# Changing a helical minibinder against a Thermotogaceae RNA-binding protein

The starting design was a 76-residue helical minibinder that laid its first helix across the target, an RNA-binding protein from Thermotogaceae (possibly a single domain of it). Every structure and binding effect here was computed, not measured.

Target sequence: MRVDKYLKQNGLIKRRTVAQRMIESGKVLVNGRVVKSSYEVKIGDAIRIIFPFREIEAIVEENGVRIVGQTGRNESDPNSPRSPVN

Starting binder: QAEREIIRSELEDYVEDLREKGYSAAIVLRKLKALRRQFRLKRSGSKEYMAIAEEVFDEVEAEVERLAEEEAAAQQ

Modelled complex:
């Protein structure tokens, strides 16, 4: 699967066009190297995504993606406590 | 242009995520200003990149500020 589609399909980047832009800007690294949008992801690939305000590190797995590191955003952390007051 | 689009998309997503969690626009504005301060301290890119980011922050903050004013008025 192309890395730009993979990033969108697994919810790492909401929009495929933004994924393509970030890849073209060198903000997506696979195994420590910049890749083209057409790069075919492989199981075990280490993906690093450098957003404007946060970074994500993920491992490509057979059944999706495993987030192994996140930094940056305080309130949008997926590991934040789930306690909205209605 | 690509840089602006990426920054704009990320800020819009951040605001949307906070609103879905139930934060008022006033609280969202405060969180957005805190994010902006952290971004300035990190100096994550070139001067041109930082200038683009500042413009986008101005735009998004103005939009959220208008929402906060509307919400405050609606609670009277």
């Amino acid at each position: 699967m192309r890395v730009d589609k993979y990033l969108k399909q697994n919810g790492l980047i909401k929009r495929r066009t933004v994924a393509q832009r970030m890849i073209e800007s060198g903000k997506v690294l696979v195994n420590g190297r910049v890749v083209k949008s057409s790069y075919e992801v492989k199981i075990g690939d280490a993906i690093r995504i450098i957003f404007p305000f946060r970074e994500i590190e993920a491992i490509v797995e057979e059944n999706g993606v495993r987030i192994v590191g996140q930094t940056g955003r305080n309130e949008s952390d997926p590991n934040s406590p789930r306690s909205p007051v209605n | 242009q690509a840089e602006r689009e990426i920054i704009r998309s990320e800020l819009e997503d951040y605001v949307e995520d906070l609103r879905e969690k139930g934060y008022s626009a006033a609280i969202v504005l405060r969180k957005l200003k805190a994010l902006r301060r952290q971004f300035r301290l990190k100096r994550s890119g070139s001067k041109e990149y930082m200038a683009i980011a500042e413009e986008v922050f101005d735009e998004v903050e103005a939009e959220v500020e208008r929402l906060a004013e509307e919400e405050a008025a609606a609670q009277q």

Ile7 and Leu11 on binder helix 1, Leu35 and Phe39 on helix 2, and Phe57 on helix 3 gathered around Phe53 in a target loop. Binder Ile6 rested against target Arg21, Met22 and Pro52. Helix 1 also carried acidic side chains that paired with basic ones on the target: Glu5 with Arg21, Glu10 with Arg54, Asp13 and Glu16 with Lys14, and Asp17 with Lys14 and Arg73.

## Round 1: D13Y+E16Q

With D13Y+E16Q, predicted affinity fell relative to the starting design, which remained the running best. Binder Asp13 and Glu16 had both formed salt bridges to target Lys14, and the variant could not be placed reliably. Losing negative charge beside that lysine was a likely cause, though the effects of the two changes could not be separated.

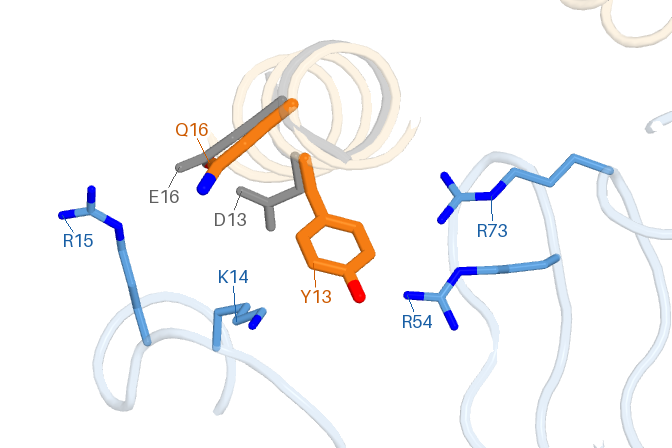
D13Y+E16Q near target Lys14, Arg15, Arg54 and Arg73, with old side chains gray, new ones orange and target residues blue. Throughout, dashed lines are the polar contacts of just the one model drawn; the discussion ignores those that don't recur across predictions.

## Round 2: E10D

Predicted affinity rose sharply with E10D, making this variant the running best. Binder Glu10 had lain against target Phe51, Pro52 and Phe53 while pairing with Arg54. Aspartate kept all of that and added a hydrogen bond to the Phe53 backbone, a salt bridge to target Arg73, and a hydrogen bond from its own backbone to that arginine. Binder Ser9 and Leu35 also gained contact with target Val18 and Arg73, respectively.

Aspartate carries the same charge on a side chain one methylene shorter. That reach apparently suited the loop, letting the carboxylate engage its backbone and the nearby arginines together.

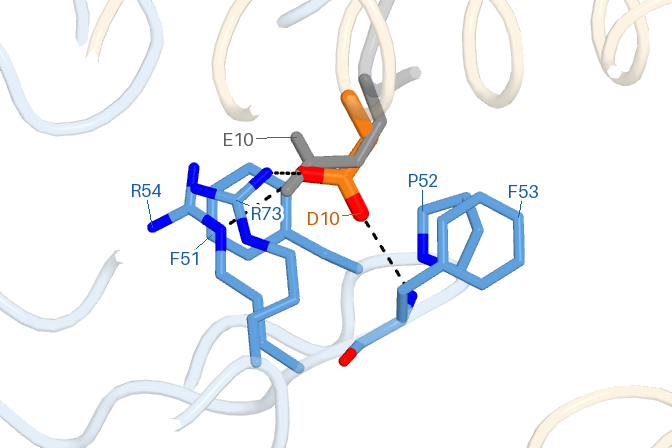
E10D beside target Phe51, Pro52, Phe53, Arg54 and Arg73.

## Round 3: Y23W

Y23W left predicted affinity about the same and was not kept. Tyr23, in a binder loop, had only grazed target Pro84. The larger tryptophan lay against target Pro81 and Ser83, and binder Lys31 gained a salt bridge to target Asp77. These contacts may have counted for little because the target's C-terminal stretch could be flexible.

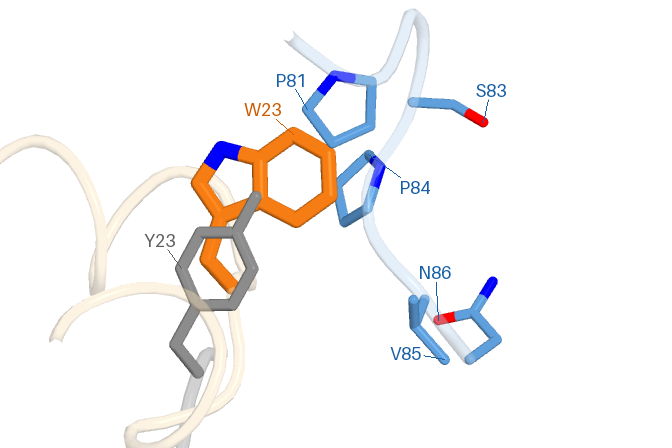
Y23W with target Pro81, Ser83, Pro84, Val85 and Asn86.

## Round 4: E5D+Y14D

The modelled interaction got much weaker with E5D+Y14D, and both changes were dropped. On helix 1, Glu5 had touched and paired with target Arg21, while Tyr14 leaned on target Arg73. No dependable binding mode emerged for the variant. The shorter acid may have missed Arg21, or Arg73 may have needed the aromatic ring, but neither change was tested alone.

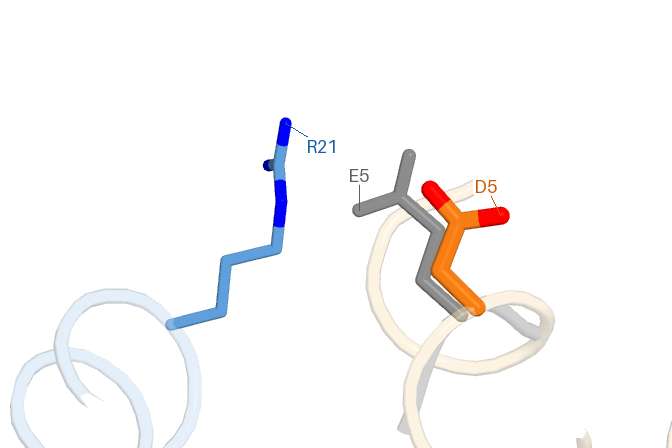
E5D near target Arg21, with the variant laid onto the earlier design's pose.

## Round 5: I6A

I6A caused a large decrease in predicted affinity and was discarded. Binder Ile6 had spanned Arg21 and Met22 on a target helix and Pro52 in the neighboring loop. With alanine, the binder's placement became uncertain, probably because a lone methyl group could not fill that space.

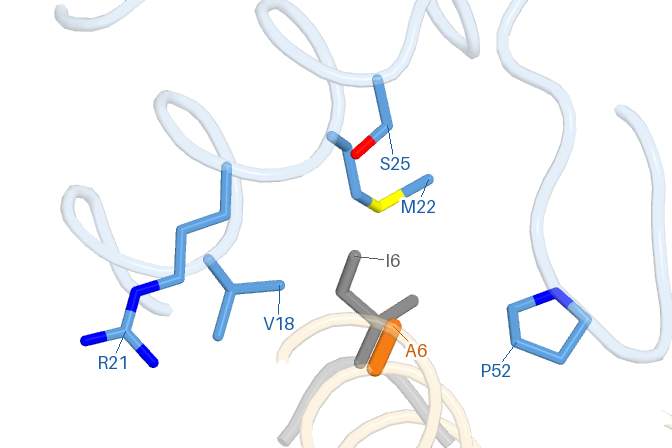
I6A among target Val18, Arg21, Met22, Ser25 and Pro52.

## Round 6: I27V

Predicted affinity was essentially unchanged by I27V, so isoleucine stayed. This helix 2 residue had merely brushed target Asn86, and valine made no lasting target contact. There seemed to be little here to lose.

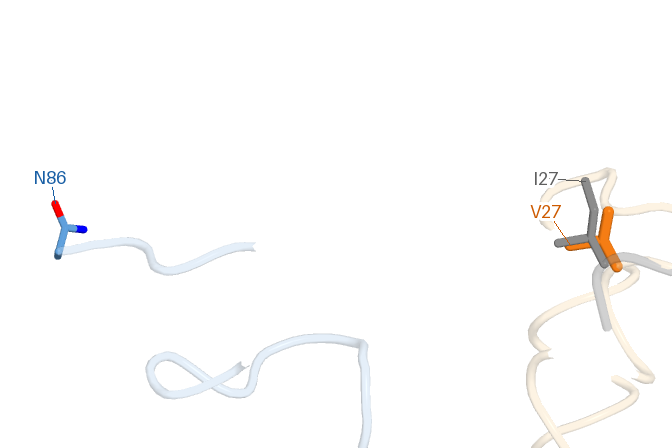
I27V near target Asn86.

## Round 7: D13W

Predicted affinity fell steeply with D13W, which was not carried forward. Binder Asp13 had rested against target Lys14 and formed a salt bridge with it, whereas the tryptophan variant had no trustworthy docked position. A bulky, neutral ring was presumably a poor substitute for a small acid on this basic surface.

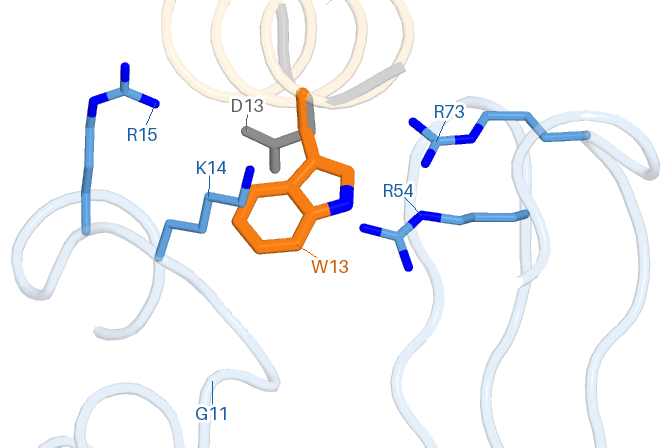
D13W near target Gly11, Lys14, Arg15, Arg54 and Arg73, with the variant laid onto the earlier design's pose.

## Round 8: Q1S

With Q1S, predicted affinity increased, and the change joined E10D in the running best. Neither glutamine nor serine at the binder's N-terminus touched the target consistently, so the contacts did not explain the gain.

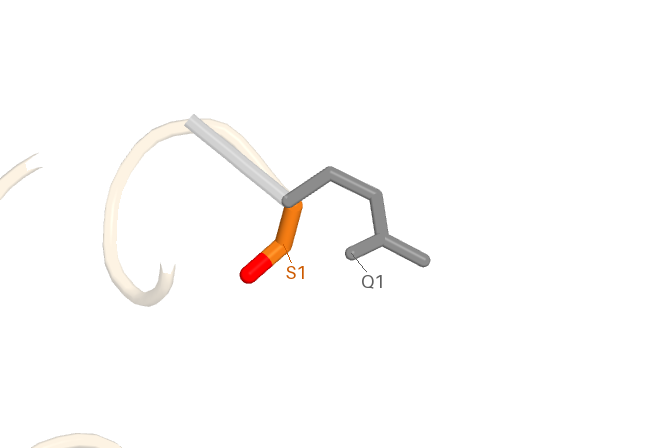
Q1S, with no target residue close enough to be drawn.

## Round 9: D10F+Q38H

D10F+Q38H made the modelled interaction far weaker, and the running best stood. The variant could not be positioned with confidence. Binder Gln38, on helix 2, had made no stable target contact, while Asp10 had tied into the target's Phe53 backbone, Arg54 and Arg73. A phenyl ring cannot replace a carboxylate's polar bonds, which made D10F the likelier culprit, although it was not isolated.

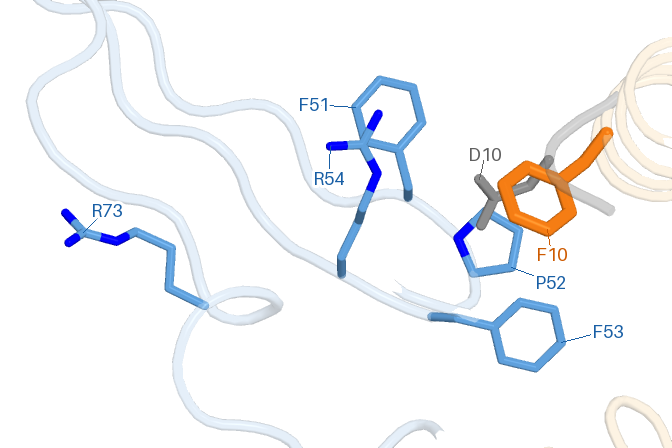
D10F with target Phe51, Pro52, Phe53, Arg54 and Arg73.

## Round 10: D13G

Predicted affinity decreased greatly with D13G, and aspartate was retained. In the running best, binder Asp13 paired with target Lys14 and Arg54, but glycine only skimmed Arg54. The binder shifted, gaining contacts from Ile6 to target Val18 and from Asp10 to target Arg54. It lost the Glu5 salt bridge to target Arg21, the Ile7 contact with target Phe53, and the Asp10 backbone hydrogen bond to target Arg73. Besides removing a charge, glycine may have loosened the helix.

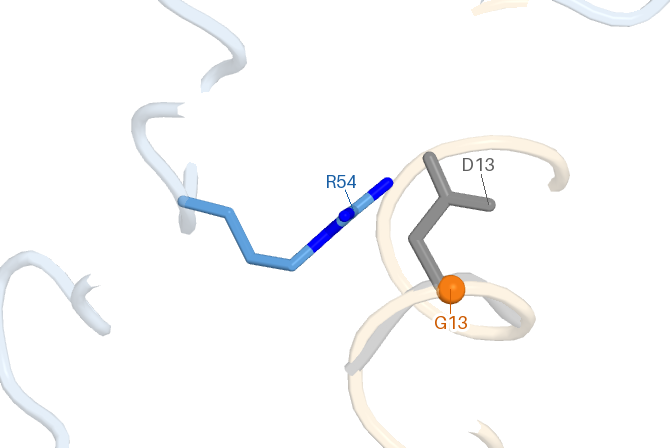
D13G near target Arg54, with the old binder laid onto the new pose.

## Round 11: L11V

The modelled interaction got weaker with L11V, so leucine stayed. Both side chains touched target Phe53 from helix 1, but the binder moved. Valine is shorter and branches nearer the backbone, so it may have fitted the ring less snugly.

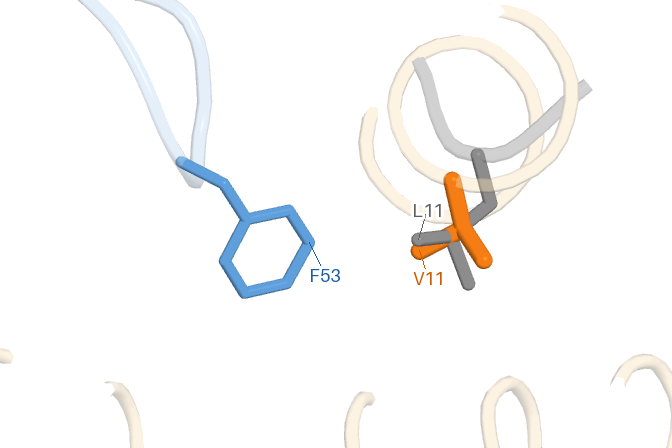
L11V against target Phe53.

## Round 12: D10E

D10E brought a large fall in predicted affinity and was rejected. The binder's restored glutamate still met target Phe51, Pro52, Phe53 and Arg54, but lost the bonds to the Phe53 backbone and Arg73. Binder Asp17 also lost its salt bridge to that arginine. This mirrored round 2 and supported the inference that side-chain length mattered here.

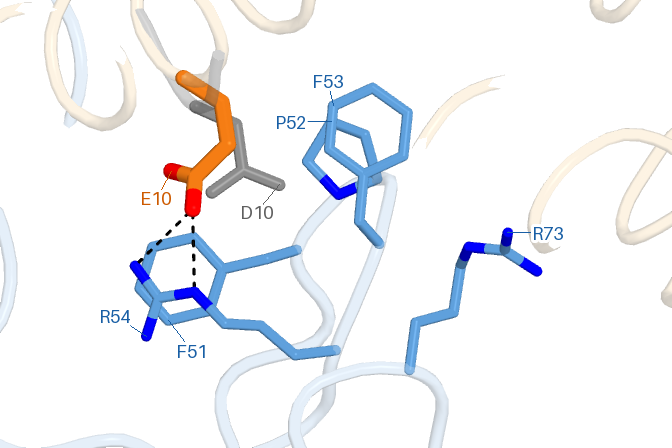
D10E beside target Phe51, Pro52, Phe53, Arg54 and Arg73.

## Round 13: D13Q

With D13Q, the modelled interaction became much weaker, leaving the running best as it was. The salt bridges from binder Asp13 to target Lys14 and Arg54 gave way to glancing contacts with target Gly11, Arg54 and Arg73, and the binder changed position. Polarity without charge seemed insufficient, though glutamine's extra length could also have contributed.

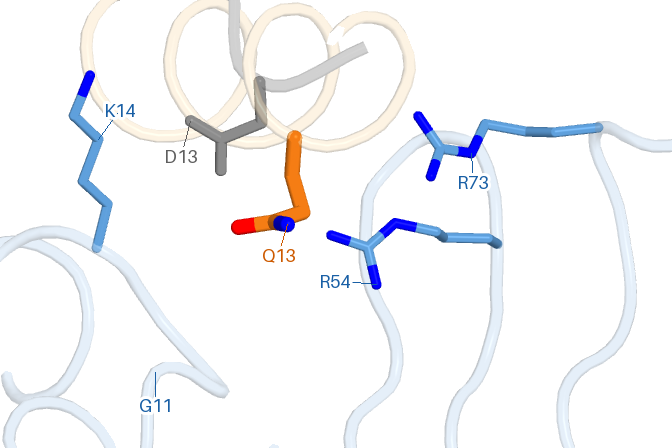
D13Q with target Gly11, Lys14, Arg54 and Arg73.

## Round 14: E5I+S9A

Predicted affinity rose with E5I+S9A, and both helix 1 changes entered the running best. Binder Glu5 had formed a salt bridge with target Arg21, and isoleucine nestled against that residue instead. Ala9 touched target Val18 as serine had, and the binding geometry shifted.

Arginine's hydrocarbon stem can accommodate a nonpolar neighbor, while alanine suits both a helix and a valine partner. Either change, or both, could have produced the gain.

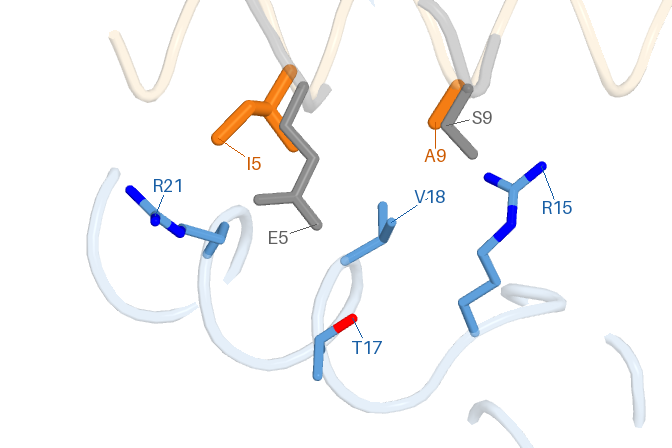
E5I+S9A near target Arg15, Thr17, Val18 and Arg21.

## Round 15: D13N+Y23H

A steep decrease in predicted affinity followed D13N+Y23H, and neither change was kept. Binder Asn13 lay against target Lys14, as Asp13 did in the running best, and neither residue at binder loop position 23 held a target contact. The binder shifted, but these contacts offered no clear explanation. Lost negative charge would fit the other position 13 results, though Y23H could not be excluded.

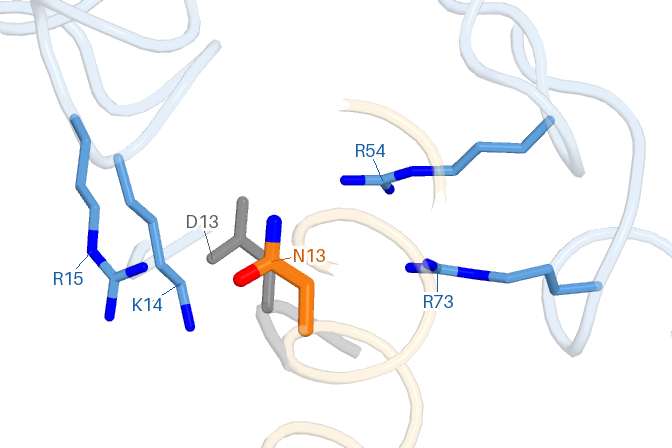
D13N near target Lys14, Arg15, Arg54 and Arg73.

## Round 16: I6T

Predicted affinity fell with I6T, and isoleucine was retained. Where binder Ile6 had reached target Arg21, Met22 and Pro52, threonine touched only Met22 in a shifted complex. As with alanine, a smaller and less hydrophobic side chain probably left this space underfilled.

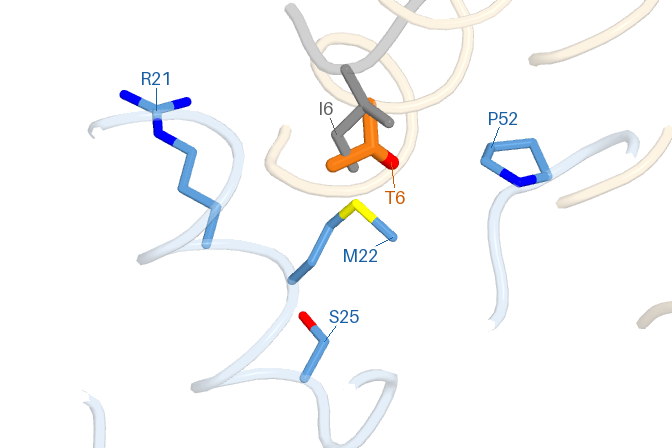
I6T among target Arg21, Met22, Ser25 and Pro52.

## The final design

The overall best was Q1S+E5I+S9A+E10D. Its predicted affinity was far higher than the starting design's, and its interface was modelled with confidence.

Final binder: SAERIIIRADLEDYVEDLREKGYSAAIVLRKLKALRRQFRLKRSGSKEYMAIAEEVFDEVEAEVERLAEEEAAAQQ

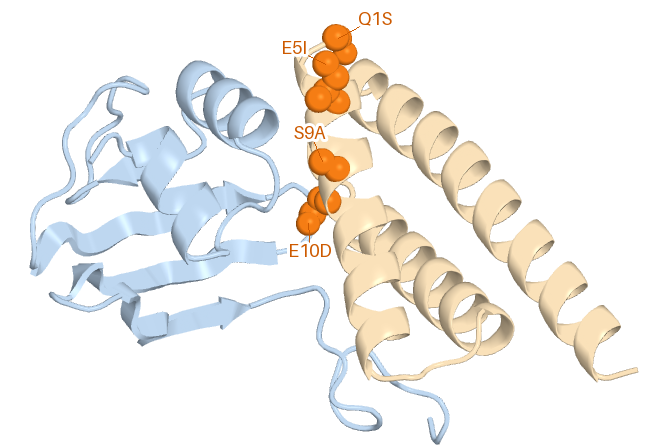
The whole final complex, with the target pale blue, the binder pale orange and side chains that differ from the start as orange spheres.

## What this target wants from a binder

The predictions favored a helix combining nonpolar packing with precisely placed acids. Binder position 10 worked best as aspartate, engaging the target's Phe53 backbone, Arg54 and Arg73, and even glutamate was a poor replacement. Aspartate was also favored at position 13, beside target Lys14, where every variant carrying a neutral residue fared worse. In the final model, binder Glu12, Glu16 and Asp17 supplied further salt bridges to the basic surface.

Around target Met22, Pro52 and Phe53, the models preferred full-sized aliphatic side chains, namely binder Ile6 and Leu11. Binder Ile7, Leu35, Phe39 and Phe57 completed that cluster but were never varied. Binder Ile5 and Ala9 were favored as a pair against target Arg21 and Val18.

The predictions argued against shrinking binder positions 6 and 11, lengthening position 10 or neutralizing position 13, and showed no clear benefit from extra contacts with the target's C-terminal stretch.